Biochemist: Our target is an ArnR1-like winged helix-turn-helix domain-containing protein from Methanothrix, and the binder is an antibody Fv, a VH paired with a VL. Residues are numbered straight along each chain.
Target sequence: MPSRRSKAQIMSDILEICIDGANKTKIVYDANLNFKMLNSYLDTLTKKGLLHVRNDRSNEYVTTEEGLRILETCRCIDLELGQ
Starting design, VH and VL: VH: QVQLVQSGAEVKKPGSSVKVSCKASGGTFNPAVIGWVRQAPGQGLEWVGSVIPSRGTTNYARKFQGRVTITADKSSNIAYMELTSLRFEDTAVYYCARGEVIEYYEGDDNNAVVIGVWGQGTTVTVSS VL: QSALTQPPSASGSPGQSVTISCTGTYNDVGDDDYVSWYQQHAGKVPKLMIFEVNQRASGVPDRFSGSKSGNTASLTVSGLQAEDEADYYCSSDAERITTWVFGGGTKLTVL

Modelled complex:
Amino acid sequence: MPSRRSKAQIMSDILEICIDGANKTKIVYDANLNFKMLNSYLDTLTKKGLLHVRNDRSNEYVTTEEGLRILETCRCIDLELGQ
Amino acid sequence: QVQLVQSGAEVKKPGSSVKVSCKASGGTFNPAVIGWVRQAPGQGLEWVGSVIPSRGTTNYARKFQGRVTITADKSSNIAYMELTSLRFEDTAVYYCARGEVIEYYEGDDNNAVVIGVWGQGTTVTVSS
Amino acid sequence: QSALTQPPSASGSPGQSVTISCTGTYNDVGDDDYVSWYQQHAGKVPKLMIFEVNQRASGVPDRFSGSKSGNTASLTVSGLQAEDEADYYCSSDAERITTWVFGGGTKLTVL
């Protein structure tokens, strides 16, 4: 089996997926995560203020301004390392 | 309901390659995981690899890494599995199958992938 | 991935109950992990019977039931009938939805 992704990589993937809003079903497929793993990450990212739950749909997650800054930082690190 | 129709049986020589197709009819692949599972004569189910057609994301069982390539063309609703450097032990029925996340209405979260639709299978025979 | 262990065979007489086990490591079949069961008659494609440990797929008779305790999932077939003779495979969750994990299968014989 391929090696597991790091927690940082998984969180970065979710933040990118949710830039324009995504429900759990979209995130499951786009992040290639099982449901139980996804719920743990969504809880963490929401509590840290990196994701926001859109009240008018209850199940859509949107990357916050702070989430976007964290994501851009990850991209810059990848570019500097020649990724 | 989506049905999966696979290409026909193949007879191949050791060292050659085979490419099996899997077409969705009665709907589209998405959202789904398309997996390939083989079954050698008298043996159990063995996962070969999968693709998420919406993103092209793939994953392969370690045993097949380096010999298998799985692709999907979401515009045509066809997935492919190509297995190279064939050996006698690759003789098997190769199934494509559609996995999906089951969602419950109200109060439930998304659940594990379940494999609800299987293709009819493609027999690949490797003989000299 | 860790292997899921099933007995290679099971048997029962018509009308009896038979239970097929599926044992994994904690990571494969733990308190939080879901298990599915697939039925395959000889020469046929597999068919989903049970998902999420104990939920019957559409059209599956209620004499098929699933349960889990610790790292062992169980499929119970009550009121055993001749058409229940088949191979049965368990499957469990993996971190990635692209990774599929199957048990080795159990041949159920109706005596």
How does the starting design sit?

Structural biologist: Every structure and every binding outcome we discuss is computed; nothing here has been measured. In the model, both chains grip a patch made of the target's N-terminal tail, a helix segment around Y29 and the loop at N32 to N34. VH P31, V33, I52 and V101 pack on target Y29, VH R55 pairs with D30, and VH D109 pairs with K24. On the VL side, E95 forms a salt bridge with R4, while I97 and T98 lie along N32.

Biochemist: The first trial joins VH G99→I, in CDR-H3 near target Y29, with VL A94→S, in CDR-L3 beside N34. Would you kindly tell me whether the G99→I + A94→S variant is a gain or a loss for binding, in your view?

Structural biologist: Seemingly a gain, and a large one by prediction, so it becomes the parent sequence. VH G99 has almost no contact with Y29, whereas I99 packs against it. VL S94 keeps the backbone hydrogen bond to N34 that A94 makes. There is a price: VH V101 lets go of Y29 and VH E103 loses its hydrogen bond to T25. The added greasy surface on Y29 may help, but the two swaps come together and neither can take the credit.

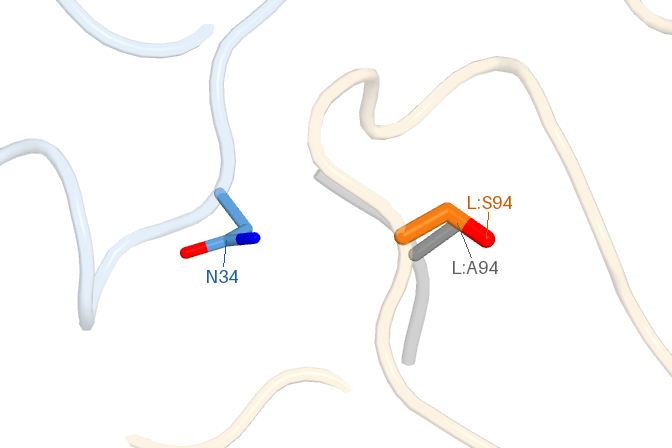
VL A94→S beside target N34, with the old side chain in gray, the new one in orange and the target residue in blue. These views use one predicted model apiece and draw its polar contacts as dashes; a bond that most other predictions lack is treated as absent in the text.

Biochemist: Next come three swaps: VH D109→P and N111→Y, both in CDR-H3, and VL T99→V, at the end of CDR-L3 near target M1. What is the expected binding outcome of D109→P + N111→Y + T99→V?

Structural biologist: Probably improved binding, by a plain margin, and this triple variant is the new parent sequence. VH D109 gives up its salt bridge with K24, and P109 touches nothing steadily. VH Y111 still packs on F35, as N111 does. VL V99 packs on both M1 and P2, where T99 reaches only M1. A likely contributor is the better match of a nonpolar side chain to M1 and P2, though the trial doesn't separate the three swaps.

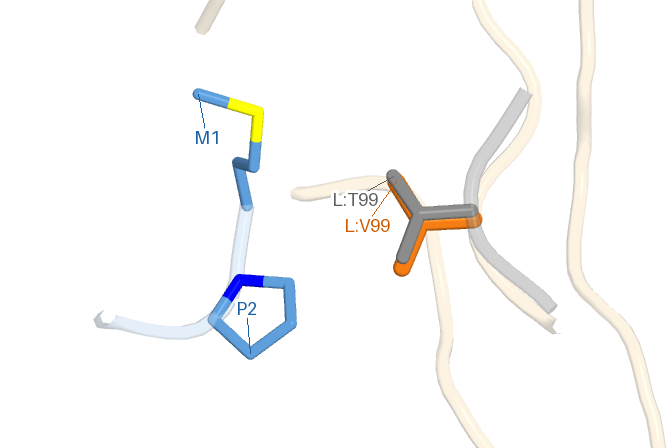
VL T99→V with target M1 and P2.

Biochemist: Now VH R55→Y, in CDR-H2 across from target D30, with VL I97→H, in the middle of CDR-L3. Should I expect R55→Y + I97→H to boost binding?

Structural biologist: No, expect a decline, and a large one in the predictions; the parent sequence stays. In the parent, R55 packs on D30, and I97 packs on V28, Y29 and N32 while its backbone hydrogen-bonds to N32. The model finds no placement of the variant it can trust, so there are no new contacts to read. One inference is that polar histidine suits I97's largely buried spot poorly, but R55 changes too.

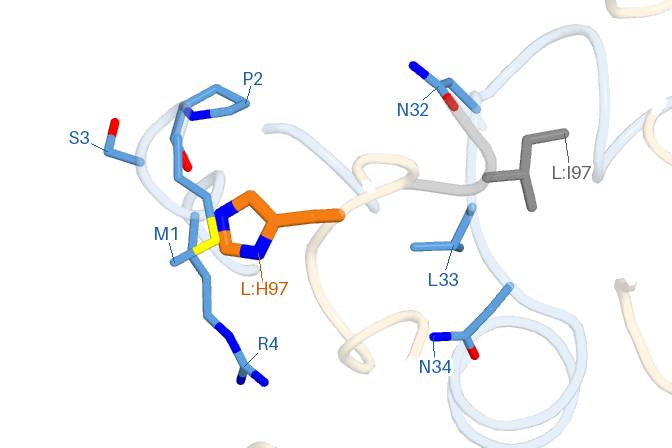
VL I97→H, with the variant laid onto the earlier design's pose, near target M1, P2, S3, R4, N32, L33 and N34.

Biochemist: The next trial trims two side chains: VH I52→S in CDR-H2 and VL T98→S in CDR-L3, both next to target N32. Would you kindly tell me whether the I52→S + T98→S variant is a gain or a loss for binding, in your view?

Structural biologist: Seemingly a loss, again predicted to be large, so the parent sequence is unchanged. I52 packs on N32. T98 packs there too, and hydrogen-bonds to it through both backbone and side chain. Once more the variant has no dependable modelled pose. Serine can still hydrogen-bond, so the lost nonpolar bulk is the likelier trouble, at one site or both.

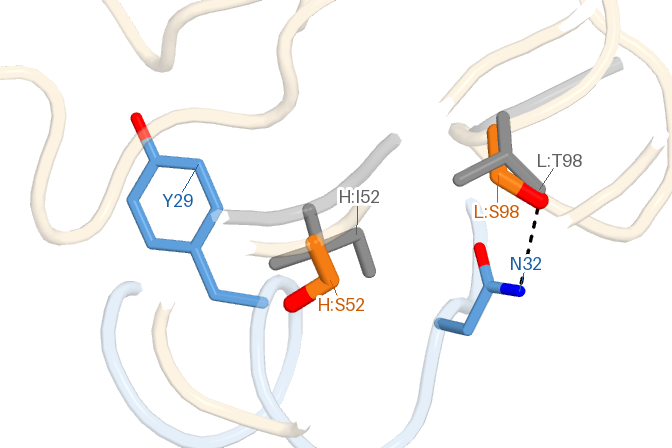
VL T98→S and VH I52→S with target Y29 and N32.

Biochemist: Then VH N59→P, at the edge of CDR-H2, with VL E95→Y and I97→T in CDR-L3. What is the expected binding outcome of N59→P + E95→Y + I97→T?

Structural biologist: Probably diminished binding, by a wide predicted margin, and the parent sequence holds. N59 only grazes P2 and N32. E95 does far more: it packs on R4, R5 and M37, forms a salt bridge with R5 and hydrogen-bonds to R5's backbone. I97 is the residue packed on V28, Y29 and N32. The variant's pose can't be relied on. Tyrosine has no negative charge to offer the arginines, which may matter most, but three swaps are tangled here.

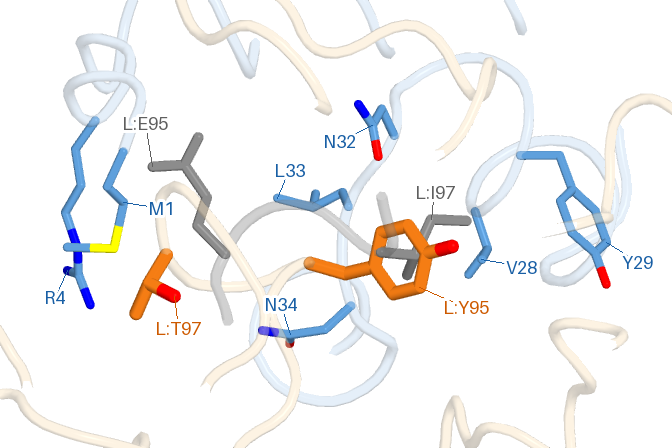
VL E95→Y and I97→T, with the variant laid onto the earlier design's pose, near target M1, R4, V28, Y29, N32, L33 and N34.

Biochemist: VH R55→N comes next, again facing D30, together with VL R96→F, which sits by target P2, S3, R5 and N32. Should I expect R55→N + R96→F to boost binding?

Structural biologist: No, expect a decline, this time a plain one rather than a large one in the model. The parent sequence remains. VH N55 swaps the contact with D30 for a side-chain hydrogen bond to Y29's backbone. VL F96 keeps packing on P2, R5 and N32 and adds S3, but it can't replace R96's hydrogen bond to the backbone of S3. So packing alone seems not to make up for the lost polar and charged contacts, even though R96 sits near the like-charged R5.

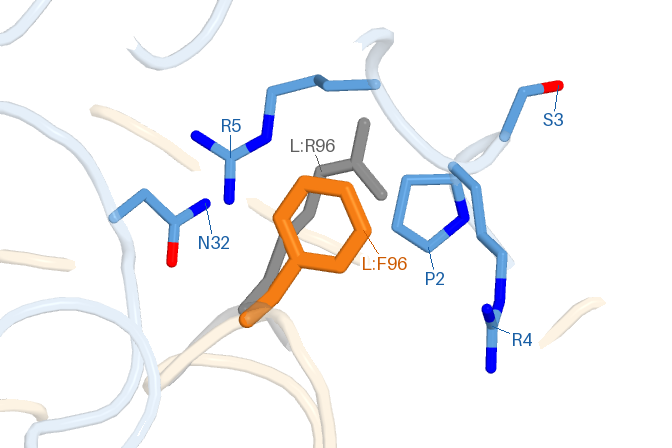
VL R96→F with target P2, S3, R4, R5 and N32.

Biochemist: The following trial pairs VL Y34→D, in CDR-L1 against target K36, with VL R96→I. Would you kindly tell me whether the Y34→D + R96→I variant is a gain or a loss for binding, in your view?

Structural biologist: Seemingly a loss, and a large one as predicted, so we keep the parent sequence. Y34 packs on K36; D34, despite its opposite charge, makes no steady contact. I96 holds only N32 and drops P2, R5 and the hydrogen bond to S3. Neighboring E95 also loses its hold on R4 and R5, while VH S54 gains a hydrogen bond to D30. Aspartate is probably too short to replace the tyrosine ring, but R96→I could account for part of the damage.

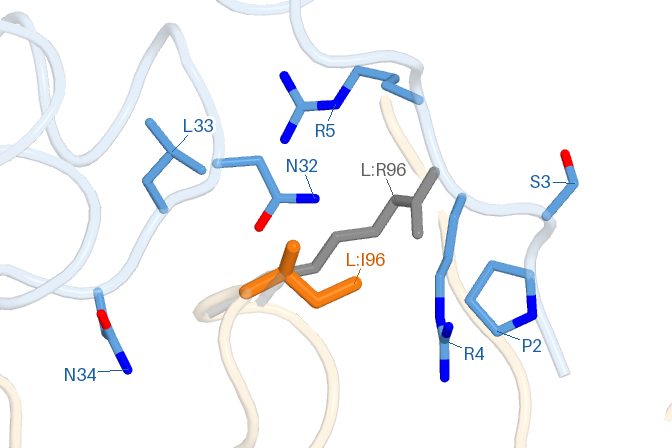
VL R96→I with target P2, S3, R4, R5, N32, L33 and N34.

Biochemist: Now VH N59→Q, a slightly longer amide at the CDR-H2 edge, with VL E95→K, which reverses a charge. What is the expected binding outcome of N59→Q + E95→K?

Structural biologist: Probably diminished binding, with a large predicted drop; the parent sequence stands. Q59 grazes N32 much as N59 does. K95 keeps its backbone pairing with N34 and its packing on M37, but every contact with R4 and R5 goes. Placing a positive charge beside two arginines is the natural suspect, though N59→Q isn't tested alone.

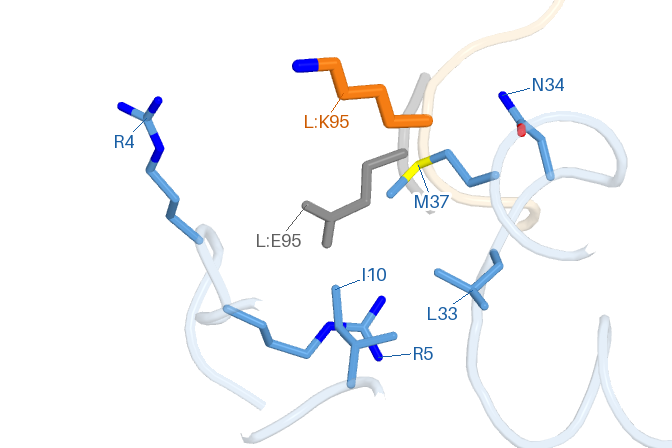
VL E95→K with target R4, R5, I10, L33, N34 and M37.

Biochemist: Two different positions numbered 99 come up next: VH I99→G, which restores the starting glycine, and VL V99→I, near M1 and P2. Should I expect I99→G + V99→I to boost binding?

Structural biologist: Yes, a boost is likely, a plain one by prediction, and this variant becomes the parent sequence. VH G99 gives up I99's packing on Y29. In its place, VH P31 forms a backbone hydrogen bond to Y29, I52 packs on Y29 and W47 packs on M1. VL I99 still packs on M1 and P2. Perhaps the smaller glycine lets the rest of VH sit closer. Either way, VH I99 isn't needed in this context.

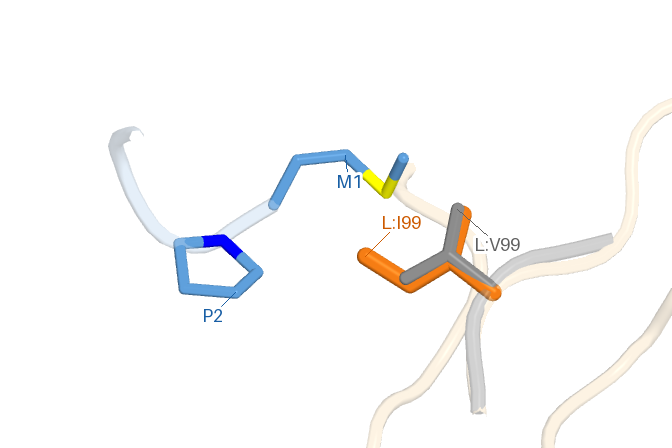
VL V99→I with target M1 and P2.

Biochemist: Next is VH A112→W, late in CDR-H3 near target F35, with VL E95→Y. Would you kindly tell me whether the A112→W + E95→Y variant is a gain or a loss for binding, in your view?

Structural biologist: Seemingly a loss, predicted to be large, and the parent sequence carries on. A112 makes only slight contact with F35, while E95 still holds R4, R5, M37 and N34. No trustworthy pose emerges for the variant. Losing the negative charge at 95 is a likely cause, and tryptophan's bulk at 112 may be another.

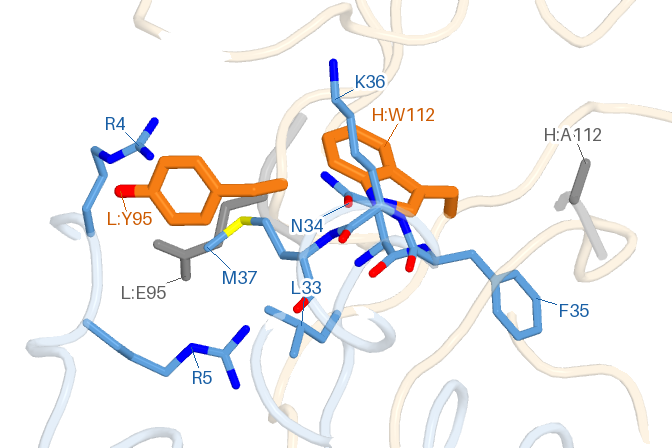
VL E95→Y and VH A112→W, with the variant laid onto the earlier design's pose, near target R4, R5, L33, N34, F35, K36 and M37.

Biochemist: Then two VL swaps, Y34→K in CDR-L1 and D93→P in CDR-L3, near target K36 and N34. What is the expected binding outcome of Y34→K + D93→P?

Structural biologist: Probably diminished binding, and by a large computed margin, so the parent sequence doesn't change. K34 loses Y34's packing on K36, plausibly because two lysines repel. P93 touches N34 as lightly as D93 does. Farther away, VH W47 loses M1, V113 loses F35, and VL E95 loses its hydrogen bond to R5's backbone; VH E103 gains contact with T25. The share owed to D93→P is unknown.

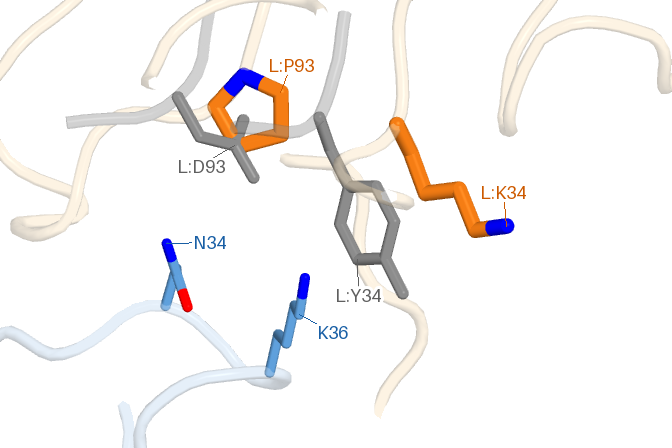
VL Y34→K and D93→P with target N34 and K36.

Biochemist: Two VH swaps follow: N59→K in CDR-H2 and A112→F in CDR-H3. Should I expect N59→K + A112→F to boost binding?

Structural biologist: No, expect a decline, a large one in the predictions, with the parent sequence kept. At the swapped sites little changes: K59 grazes N32 but no longer P2, and F112 meets F35 as lightly as A112 does. Elsewhere, VH W47 loses M1 and VL R96 loses P2. These contacts don't really explain so large a drop.

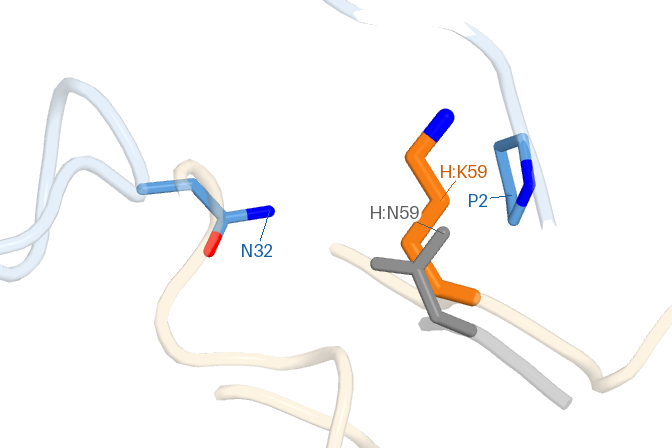
VH N59→K with target P2 and N32.

Biochemist: Next, two conservative-looking VL swaps in CDR-L1: D32→E, by target K36, and V35→F, which has no steady target contact. Would you kindly tell me whether the D32→E + V35→F variant is a gain or a loss for binding, in your view?

Structural biologist: Seemingly neither; a wash, as far as the model can tell, so the parent sequence stays. D32's backbone hydrogen bond to K36 disappears, but VL E52 picks up a salt bridge with the same lysine. That exchange may balance the account. F35, like V35, has no steady contact with the target.

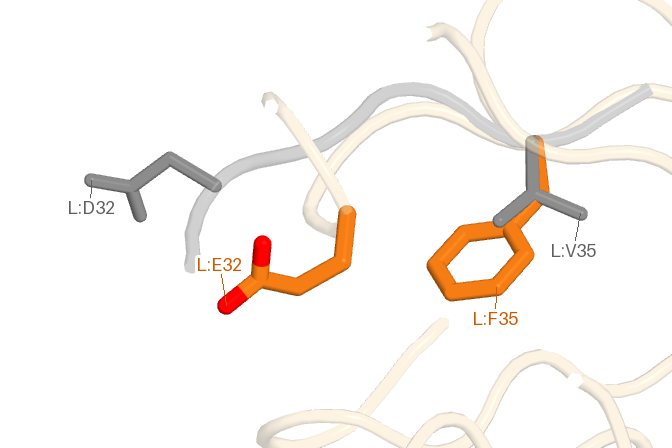
VL D32→E and V35→F, with the old binder laid onto the new pose and no target residue close enough to be drawn.

Biochemist: Now neighbors in CDR-L3 change together, VL R96→I and I97→P. What is the expected binding outcome of R96→I + I97→P?

Structural biologist: Probably diminished binding, a plain predicted loss, and the parent sequence is retained. I96 packs on N32 and L33 but gives up P2, R5 and the hydrogen bond to S3. P97 still packs on Y29 and N32, yet the backbone hydrogen bond to N32 is gone, as expected of proline, which has no backbone N-H. Either swap could be responsible.

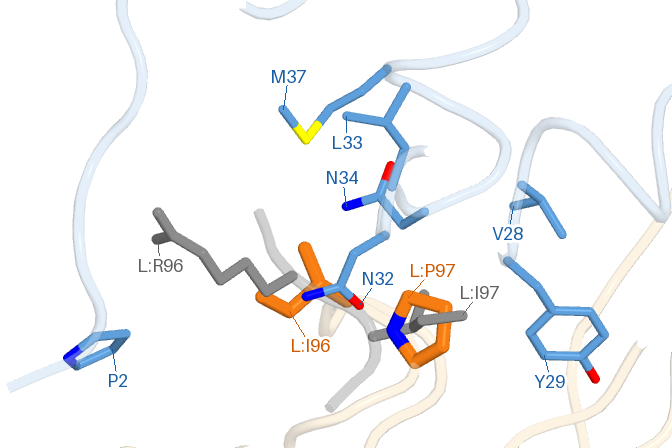
VL I97→P and R96→I with target P2, V28, Y29, N32, L33, N34 and M37.

Biochemist: And a triple in the same loop, VL R96→I, I97→V and T98→A. Should I expect R96→I + I97→V + T98→A to boost binding?

Structural biologist: No, expect a decline, again a plain one by prediction. V97 keeps its packing on Y29 and N32 and its backbone hydrogen bond, so it looks the mildest of the three. I96 loses P2, R5 and S3, and A98 keeps only a backbone hydrogen bond to N32. The lost polar side-chain contacts are the likelier cause.

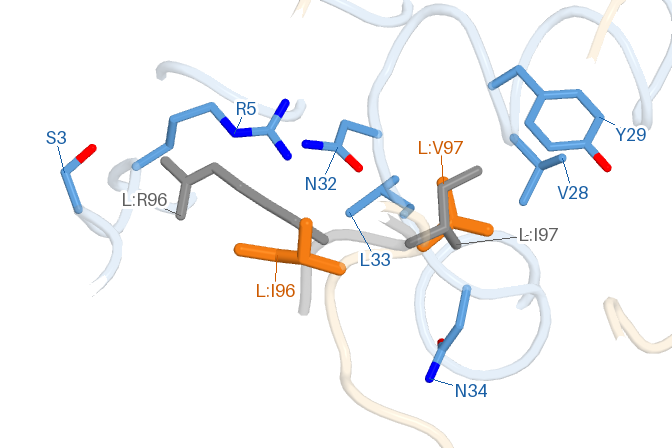
VL I97→V and R96→I with target S3, R5, V28, Y29, N32, L33 and N34.

Biochemist: So which design ends up on top?

Structural biologist: The parent sequence set by I99→G + V99→I. Against the starting design it carries VH D109→P and N111→Y plus VL A94→S and T99→I, and its predicted binding is far better.
Final design, VH and VL: VH: QVQLVQSGAEVKKPGSSVKVSCKASGGTFNPAVIGWVRQAPGQGLEWVGSVIPSRGTTNYARKFQGRVTITADKSSNIAYMELTSLRFEDTAVYYCARGEVIEYYEGDPNYAVVIGVWGQGTTVTVSS VL: QSALTQPPSASGSPGQSVTISCTGTYNDVGDDDYVSWYQQHAGKVPKLMIFEVNQRASGVPDRFSGSKSGNTASLTVSGLQAEDEADYYCSSDSERITIWVFGGGTKLTVL

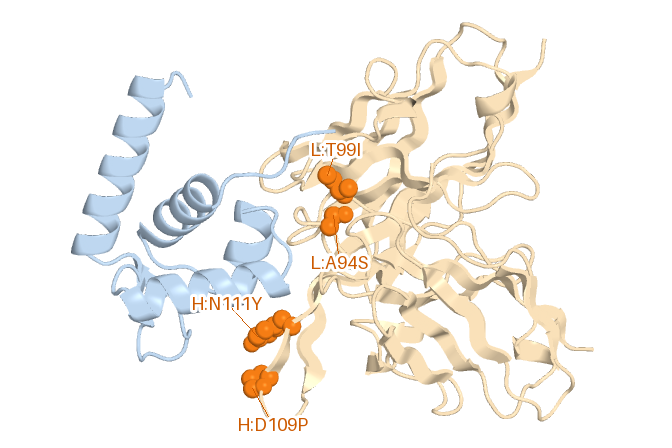
The whole final complex, with the target in pale blue, the binder in pale orange and the side chains that differ from the start as orange spheres.

Biochemist: What does this target want from a binder?

Structural biologist: The predictions favor a negative side chain at VL 95, facing target R4 and R5; tyrosine and lysine there both accompany large losses. At VL 96 they favor arginine, which hydrogen-bonds to S3's backbone; phenylalanine and isoleucine never come out ahead. VL 97 and 98 should stay isoleucine and threonine along N32, and VL 99 appears to suit a nonpolar residue against M1 and P2. An aromatic ring at VL 34 fits K36 better than aspartate or lysine.

On VH, keep nonpolar residues such as P31, V33, I52 and V101 around Y29, and R55 opposite D30. Y111 fits beside F35. Avoid bulky aromatics at 112, and leave N59 alone, though its slight contacts don't say why. Most of these swaps were tried in company, so treat each lesson as a lead, not a proof.